Researcher: This site on NAD(P)H-hydrate epimerase from Bacillota mixes greasy side chains with charged and polar ones. A nanobody has to cover the grease without stranding polar groups away from water.

The target sequence is: MLAISCDEMKAMDRYAIDNIGIPSIVLMENAALRVIANIDMGSIDSFTIICGIGNNGGDGLTIARHLILKEKVVELFIIGDLDKGTKDFNINLNILNNMDVNYVHITDDRGLNDLKTSINNNKLIIDSIFGIGLTRDVKGLFYKAIDIINRHSKTILSVDIPSGLDGDTGEVLGISVKAKRTVTFHRVKKGMMNNKDYTGEIIVEDIGIPGKATQKILQQSL

The starting nanobody is: QVQLQESGGGLVQAGGSLRLSCAASGRTLSNYAVGWFRQAPGKEREFVAAIFGSAGRTYDADSVKGRFAISRDNAKNTVYLQMNSLKPEDTAVYYCAAAFGAVLIYRPEAYKYWGQGTQVTVSS

Predicted structure:
């Protein structure tokens, strides 16, 4: 199985949604369930989940919901401008709000200190901050959050790609999460190859994108 | 909706013991984080202890570790705080609080439902 570019992955998603008609929220739900399938639920009962406001963050919110329903300890953090959340991020955030689920919106050093405390008290840290859409160096509160994650976490699982890793080049964009394991969706991204110090073990999960979408996009990329 | 009622407060001499109760109505506590907080005059509300999850994982503030124990009786829908080796600095109004799902256990703003509080006074 060949590694693909971030643009190829995005195009496969778009084709599955627009041309084949799979609602994007269905793909997000599948992604979250596949991440959970890779967690040893018999031994891990406490989680810190850090979400950005894009679709990688939406995956994290969905993971949080399922873990909460399984009666796990879940401490949920969101970083980024909530007014700029993607459609599917907002759907899953609204679901959590309707369930009366609390979270910490990191906007300053107090939120960062809360994150540090949470990481010290929980067994698994789930990185859902940035996915394949990251194109600029990580700065500011995001940089500080990833620095805290790297310094204080016992075990880190990254959703799709370690936050801060360029999915095409494998270069670190300012700072990157150093995951023990990365659960990536549909295909391995080019930047993940030979990057074990950041990705850890790479697990590729099928989230229900039909082969027709893959074939169509790979023909166009030639 | 969860309604919480604390009981068991009172006056006790230093070195003594009290057991606080937090009875819930409206919903079962087994799916909630339930915490005890305390507030002394002129001070901010302070985390004491919490219990969460079906396995009943407990959390204790350093100031009470080894002296206080939180527990839960699901059949009575009640959470207890056993307070031993009490000190005058433990004097405060003790509040029971509950939150569903993901919660930062140590922070009072993470808790949605609060009782009215029960006074604990420890005399020297």
């Amino acid at each position: 199985m060949l590694a693909i570019s971030c643009d190829e992955m995005k195009a496969m998603d778009r084709y599955a949604i627009d041309n084949i008609g799979i609602p994007s929220i269905v793909l997000m739900e599948n992604a979250a369930l596949r991440v959970i399938a890779n967690i040893d639920m018999g031994s891990i009962d406490s989680f810190t989940i850090i979400c950005g406001i894009g679709n990688n963050g939406g995956d994290g919110l969905t993971i949080a919901r399922h873990l909460i329903l399984k009666e796990k300890v879940v401490e949920l953090f969101i970083i980024g401008d909530l007014d700029k959340g993607t459609k599917d991020f907002n759907i899953n955030l609204n679901i959590l709000n309707n369930m009366d689920v609390n979270y910490v919106h990191i906007t300053d050093d107090r939120g960062l200190n809360d994150l540090k405390t949470s990481i010290n008290n929980n067994k698994l840290i789930i990185d859902s901050i940035f996915g394949i859409g990251l194109t600029r160096d990580v700065k500011g509160l995001f940089y500080k959050a990833i620095d805290i994650i790297n310094r204080h976490s016992k075990t880190i699982l990254s959703v799709d790609i370690p936050s801060g890793l360029d999915g095409d080049t494998g270069e670190v964009l300012g700072i990157s999460v150093k995951a023990k394991r990365t659960v990536t969706f549909h295909r391995v991204k080019k930047g993940m190859m030979n990057n074990k110090d950041y990705t850890g073990e790479i697990i590729v999960e099928d989230i229900g994108i039909p082969g027709k979408a893959t074939q169509k996009i790979l023909q166009q990329s030639l | 909706q969860v309604q919480l009622q604390e009981s068991g407060g009172g006056l006790v001499q230093a070195g003594g013991s009290l057991r606080l109760s937090c009875a819930a109505s409206g919903r079962t506590l087994s799916n909630y984080a339930v915490g005890w907080f305390r507030q002394a005059p002129g001070k901010e509300r302070e985390f004491v202890a919490a219990i969460f999850g079906s396995a009943g994982r407990t959390y204790d503030a350093d100031s009470v570790k080894g002296r206080f124990a939180i527990s839960r009786d699901n059949a009575k829908n009640t959470v207890y705080l056993q307070m031993n080796s009490l000190k005058p600095e433990d004097t405060a109004v003790y509040y029971c609080a509950a939150a569903f799902g993901a919660v930062l256990i140590y922070r009072p703003e993470a808790y949605k439902y609060w009782g009215q509080g029960t006074q604990v006074t420890v005399s020297s």

Numbering runs sequentially along each chain, with no antibody scheme. What kind of evidence is there?

Modeller: Every structure, and every gain, loss or tie, is a computational estimate rather than a measurement. Each mutant is compared with the baseline, the best design so far. The starting nanobody has no reliable modelled placement, so its contacts are unknown.

Researcher: Briefly, then: V103A in the binder's CDR3, and predicted binding?

Modeller: Little effect. Trimming valine to alanine leaves the placement unresolved, and the baseline stands.

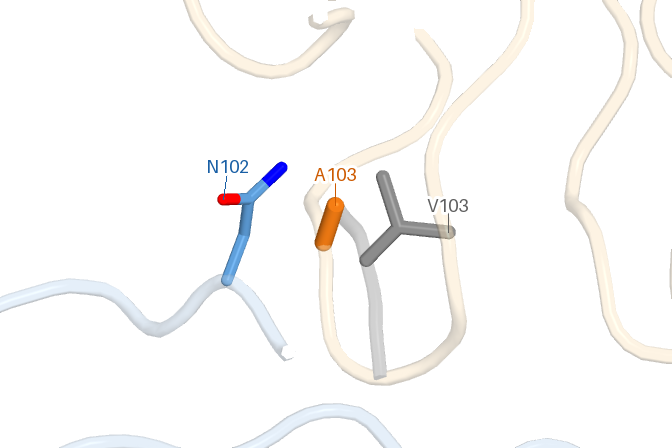
V103A near target N102, with the old side chain gray, the new one orange and target residues blue. These views use one predicted model apiece and draw its polar contacts as dashes; the discussion ignores those that don't recur across predictions.

Researcher: Suppose the baseline acquires R57Y in CDR2. Which way does predicted binding move?

Modeller: Downward. A flexible cation becomes a rigid aromatic, but with neither complex resolved, contacts cannot explain the loss.

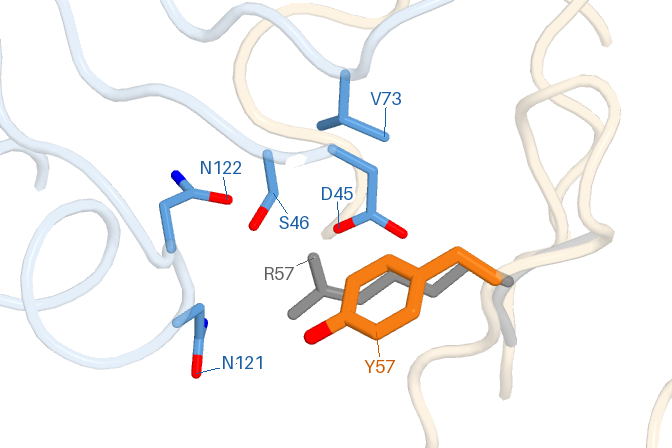
R57Y with target D45, S46, V73, N121 and N122.

Researcher: Does a small polar residue there, R57S, improve the computed affinity?

Modeller: No, it drops, and the placement stays uncertain. Since both replacements lose, arginine's reach or charge may matter. R57 stays.

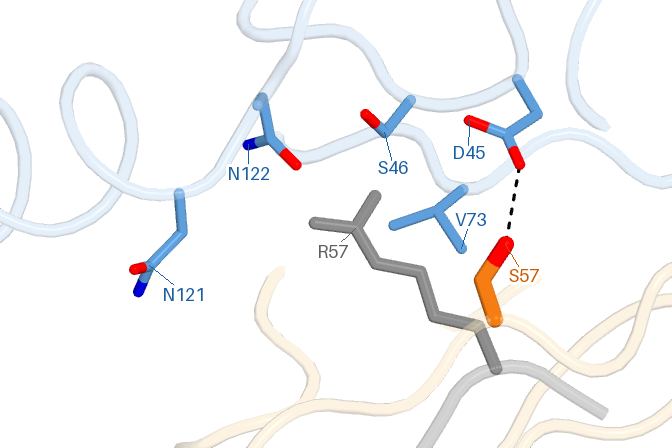
R57S with target D45, S46, V73, N121 and N122.

Researcher: Rate N31R in CDR1: helps, hurts or neutral?

Modeller: About neutral in the prediction. The longer, charged side chain brings no dependable docking and is not kept.

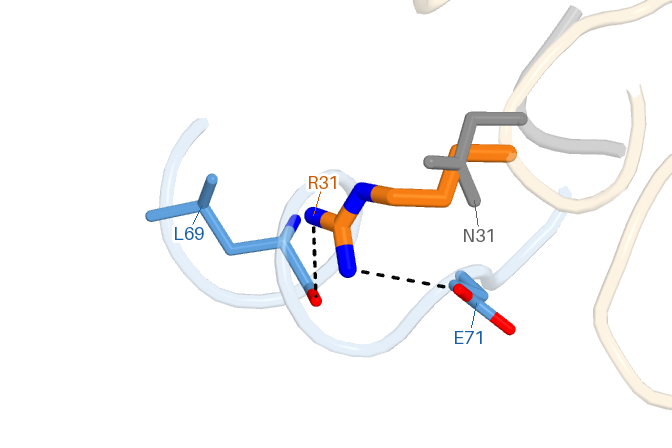
N31R with target L69 and E71.

Researcher: S54T in CDR2 together with A110G in CDR3: the effect on binding?

Modeller: Essentially none is predicted. One adds a methyl group and the other removes one, but the complex remains unresolved. Neither carries forward.

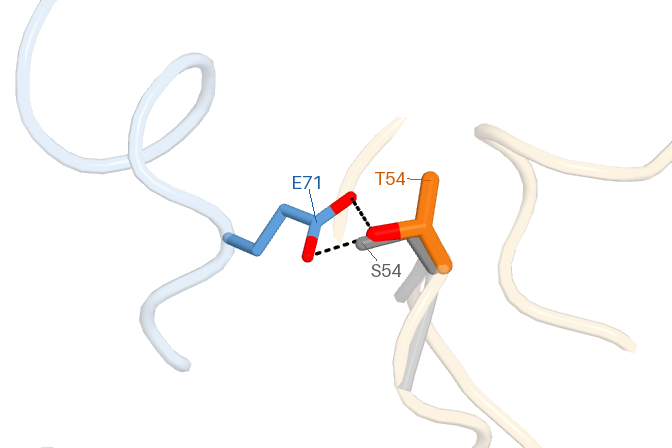
S54T near target E71, with the old binder laid onto the new pose.

Researcher: If the baseline takes S54H along with Y113K, at the end of CDR3, where does binding go?

Modeller: Down, by the prediction. With simultaneous mutations and no trustworthy placement, I cannot assign the loss to either.

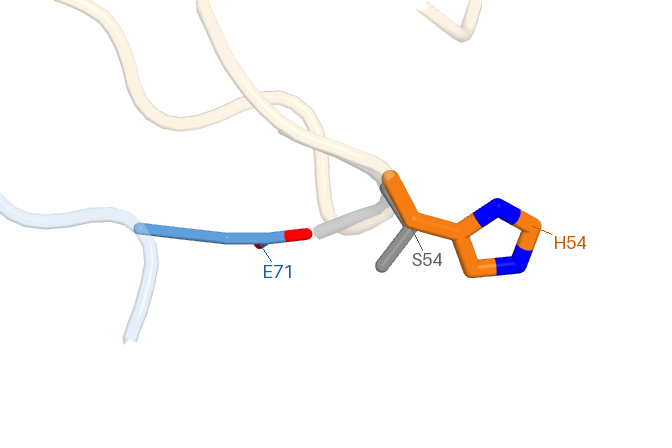
S54H near target E71, with the old binder laid onto the new pose.

Researcher: Does L104A in CDR3 raise affinity?

Modeller: No, predicted affinity falls. Alanine offers less hydrophobic surface than leucine, which could matter, though there are no reliable contacts to check. L104 stays.

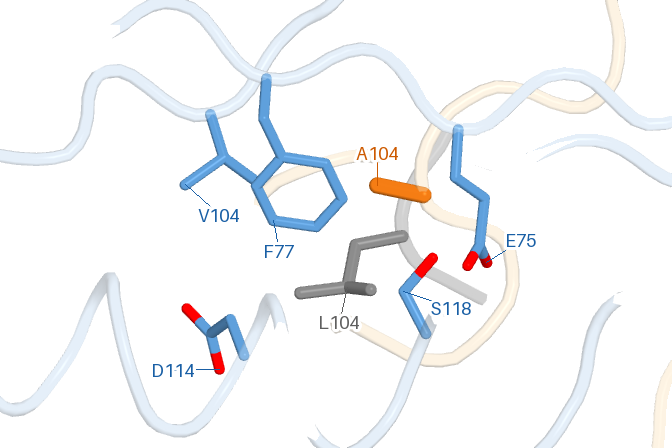
L104A with target E75, F77, V104, D114 and S118.

Researcher: How would you rate N31G, replacing that CDR1 asparagine, whose partners are unknown?

Modeller: It helps predicted binding and becomes the baseline. The nanobody now has a credible placement, with G31 grazing target E71. So light a contact explains little. Since arginine made no difference, glycine's small size or backbone freedom may be what lets the loop settle.

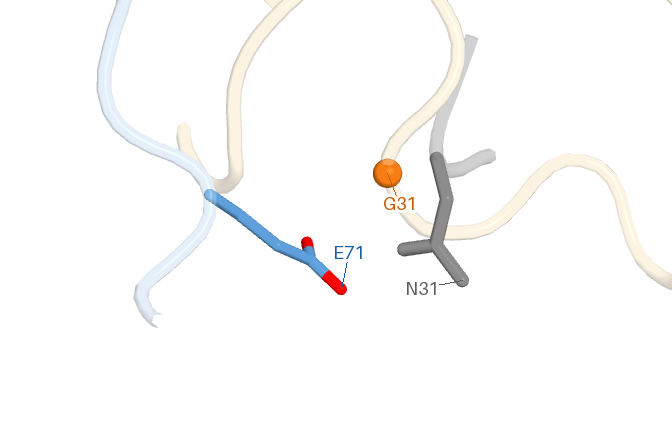
N31G with target E71.

Researcher: The binder's G101, in CDR3, lightly brushes target I68 and V74. G101E and binding?

Modeller: A large predicted loss, and the placement becomes uncertain again. Glutamate probably brings bulk and a hard-to-bury charge into a tight, greasy spot. Glycine stays.

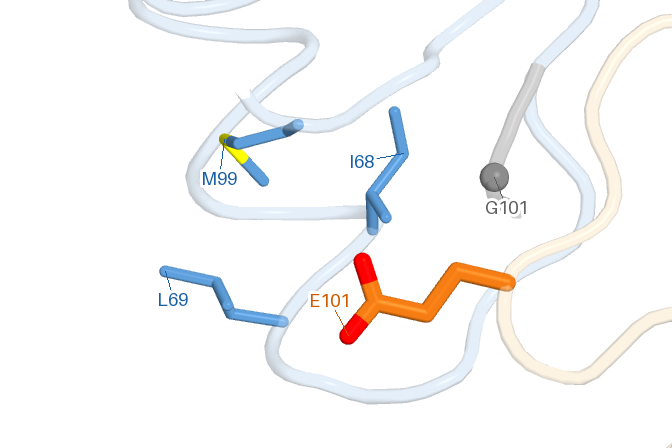
G101E with target I68, L69 and M99.

Researcher: Binder A55 in CDR2 has no steady partner, while A110 hydrogen-bonds through its backbone to target N102. With A55G and A110Q together, which way does binding move?

Modeller: Upward in the prediction, and both enter the baseline. G55 still has no lasting contact, and Q110 keeps the backbone bond. Contacts therefore do not explain the gain, and this mutant alone cannot divide the credit.

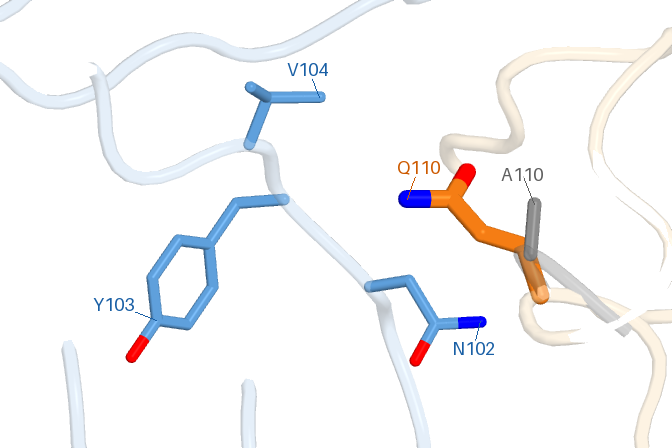
A110Q with target N102, Y103 and V104.

Researcher: The binder's F100, in CDR3, rests against target I68 and V101. Does F100Y improve affinity?

Modeller: No, computed affinity drops, so F100 stays. Tyrosine keeps I68 but loses V101. Binder A102 also leaves target V74, while binder V103 gains contact with target E75 and Y103. The added hydroxyl may suit this hydrophobic patch poorly and shift the loop.

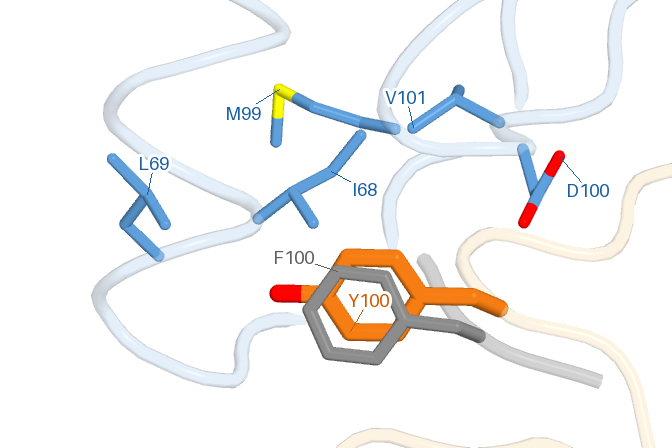
F100Y with target I68, L69, M99, D100 and V101.

Researcher: In CDR2, R57 now hydrogen-bonds to target S46 and the backbone of N121, and Y59 skims target V73 and N122. Your rating for R57G with Y59W?

Modeller: It hurts predicted binding badly, and the docking is no longer dependable. Glycine cannot make arginine's side-chain bonds, and tryptophan may crowd its neighbours, but their effects cannot be separated. Both are dropped.

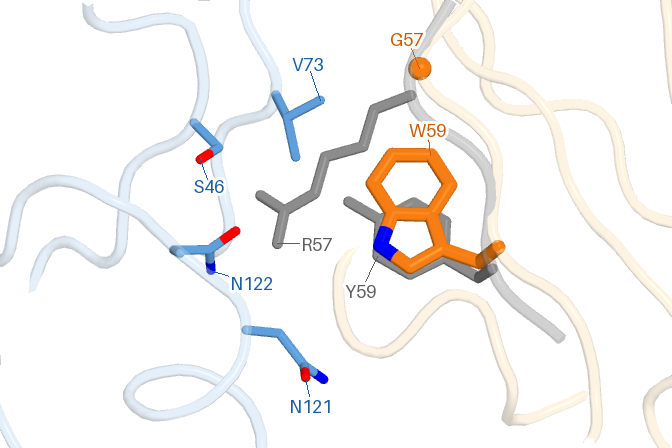
R57G and Y59W with target S46, V73, N121 and N122.

Researcher: What about R57Y on this baseline, where the arginine has those bonds to S46 and N121?

Modeller: It sharply impairs predicted binding. Tyrosine lies against target V73 and still bonds to the N121 backbone, but the S46 bond goes, as does a backbone pairing between binder S54 and target E71. The stiff ring may push CDR2 out of position. Arginine stays.

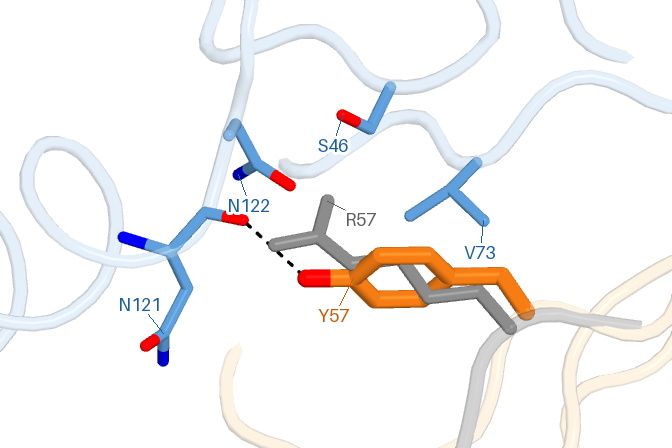
R57Y with target S46, V73, N121 and N122.

Researcher: Suppose Q110A restores alanine where the binder's backbone bonds to target N102. Which direction then?

Modeller: Predicted binding goes down, so Q110 stays. The backbone bond survives, binder F100 gains contact with target M99, and binder Y113 bonds to target D100, so contacts do not account for the loss. With G55 unchanged, this does suggest that glutamine contributed to the earlier paired gain.

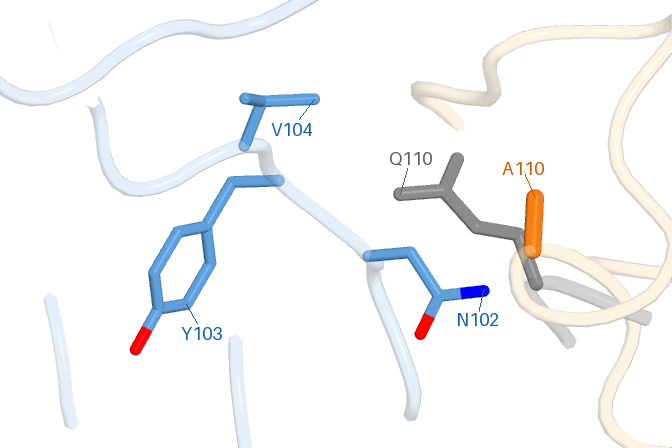
Q110A with target N102, Y103 and V104.

Researcher: Binder I105, in CDR3, makes only glancing contact with target E75. Is affinity higher with I105V?

Modeller: Yes, predicted affinity is much higher, and this is the new baseline. V105 has no steady target contact. Over in CDR2, R57 gives up its bond to target S46 and settles against V73 and N121. Removing one carbon may let the whole nanobody seat better, though that is an inference.

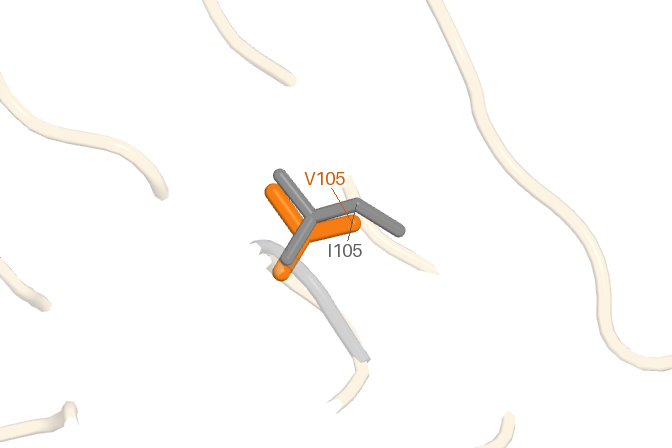
I105V, with no target residue close enough to be drawn.

Researcher: R57 now lies against target V73 and N121, bonding to the N121 backbone and to N122. R57I: helps, hurts or neutral?

Modeller: It hurts greatly in the prediction, and is dropped. Isoleucine touches target D45 and V73 but makes neither bond. Binder S54 loses its bonds to target E71, and binder F100 leaves target V101. Arginine seems to combine a long greasy stem with a hydrogen-bonding tip in a way that none of its replacements matches.

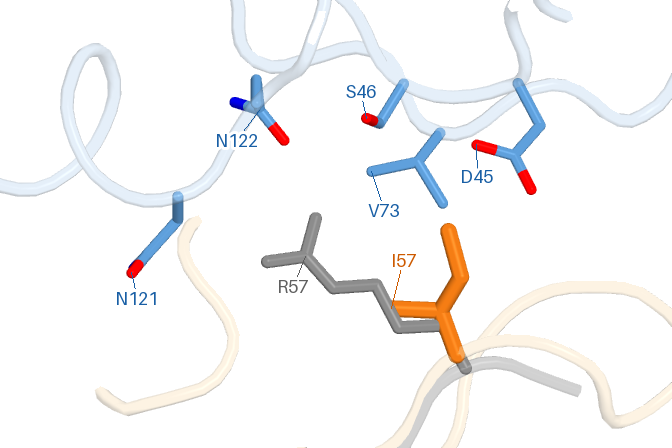
R57I with target D45, S46, V73, N121 and N122.

Researcher: Which design comes out best overall?

Modeller: The one carrying N31G, A55G, A110Q and I105V. Its predicted binding is far better than the start's, and its interface is confidently modelled.

Its sequence is: QVQLQESGGGLVQAGGSLRLSCAASGRTLSGYAVGWFRQAPGKEREFVAAIFGSGGRTYDADSVKGRFAISRDNAKNTVYLQMNSLKPEDTAVYYCAAAFGAVLVYRPEQYKYWGQGTQVTVSS

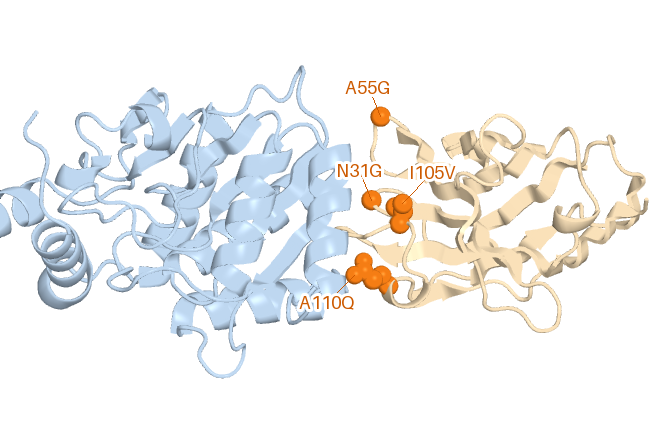
The final complex, with the target pale blue, the binder pale orange and side chains that differ from the start as orange spheres.

Researcher: So what does this target want from a binder?

Modeller: The predictions favor a CDR3 that combines hydrophobic contact with backbone pairing. Binder F100 covers target I68, M99 and V101, while binder L104 lies against target E75, F77, V104 and D114. Between them, binder A102 and V103 pair their backbones with target N102 and V74, respectively. Binder Q110 also bonds to and rests against target N102.

Polar groups complete that face. Binder R107, E109 and K112 form salt bridges with target D114, R110 and D100, respectively, although R107 also sits near the like-charged R110. Binder Y106 hydrogen-bonds to target D114. These residues were never varied, so their individual worth is unknown.

In CDR2, binder F52 covers target V73, S54 bonds to the backbone of target E71, and R57 reaches target N121 and N122.

The predictions thus favor arginine at binder position 57, phenylalanine at 100, leucine at 104 and glutamine at 110, with glycine at 31 and 101 and valine at 105. They argue against a hydroxyl on the ring at 100, a bulky charged residue at 101, trimming 104 or 110 to alanine, and a small, aromatic or purely greasy substitute at 57.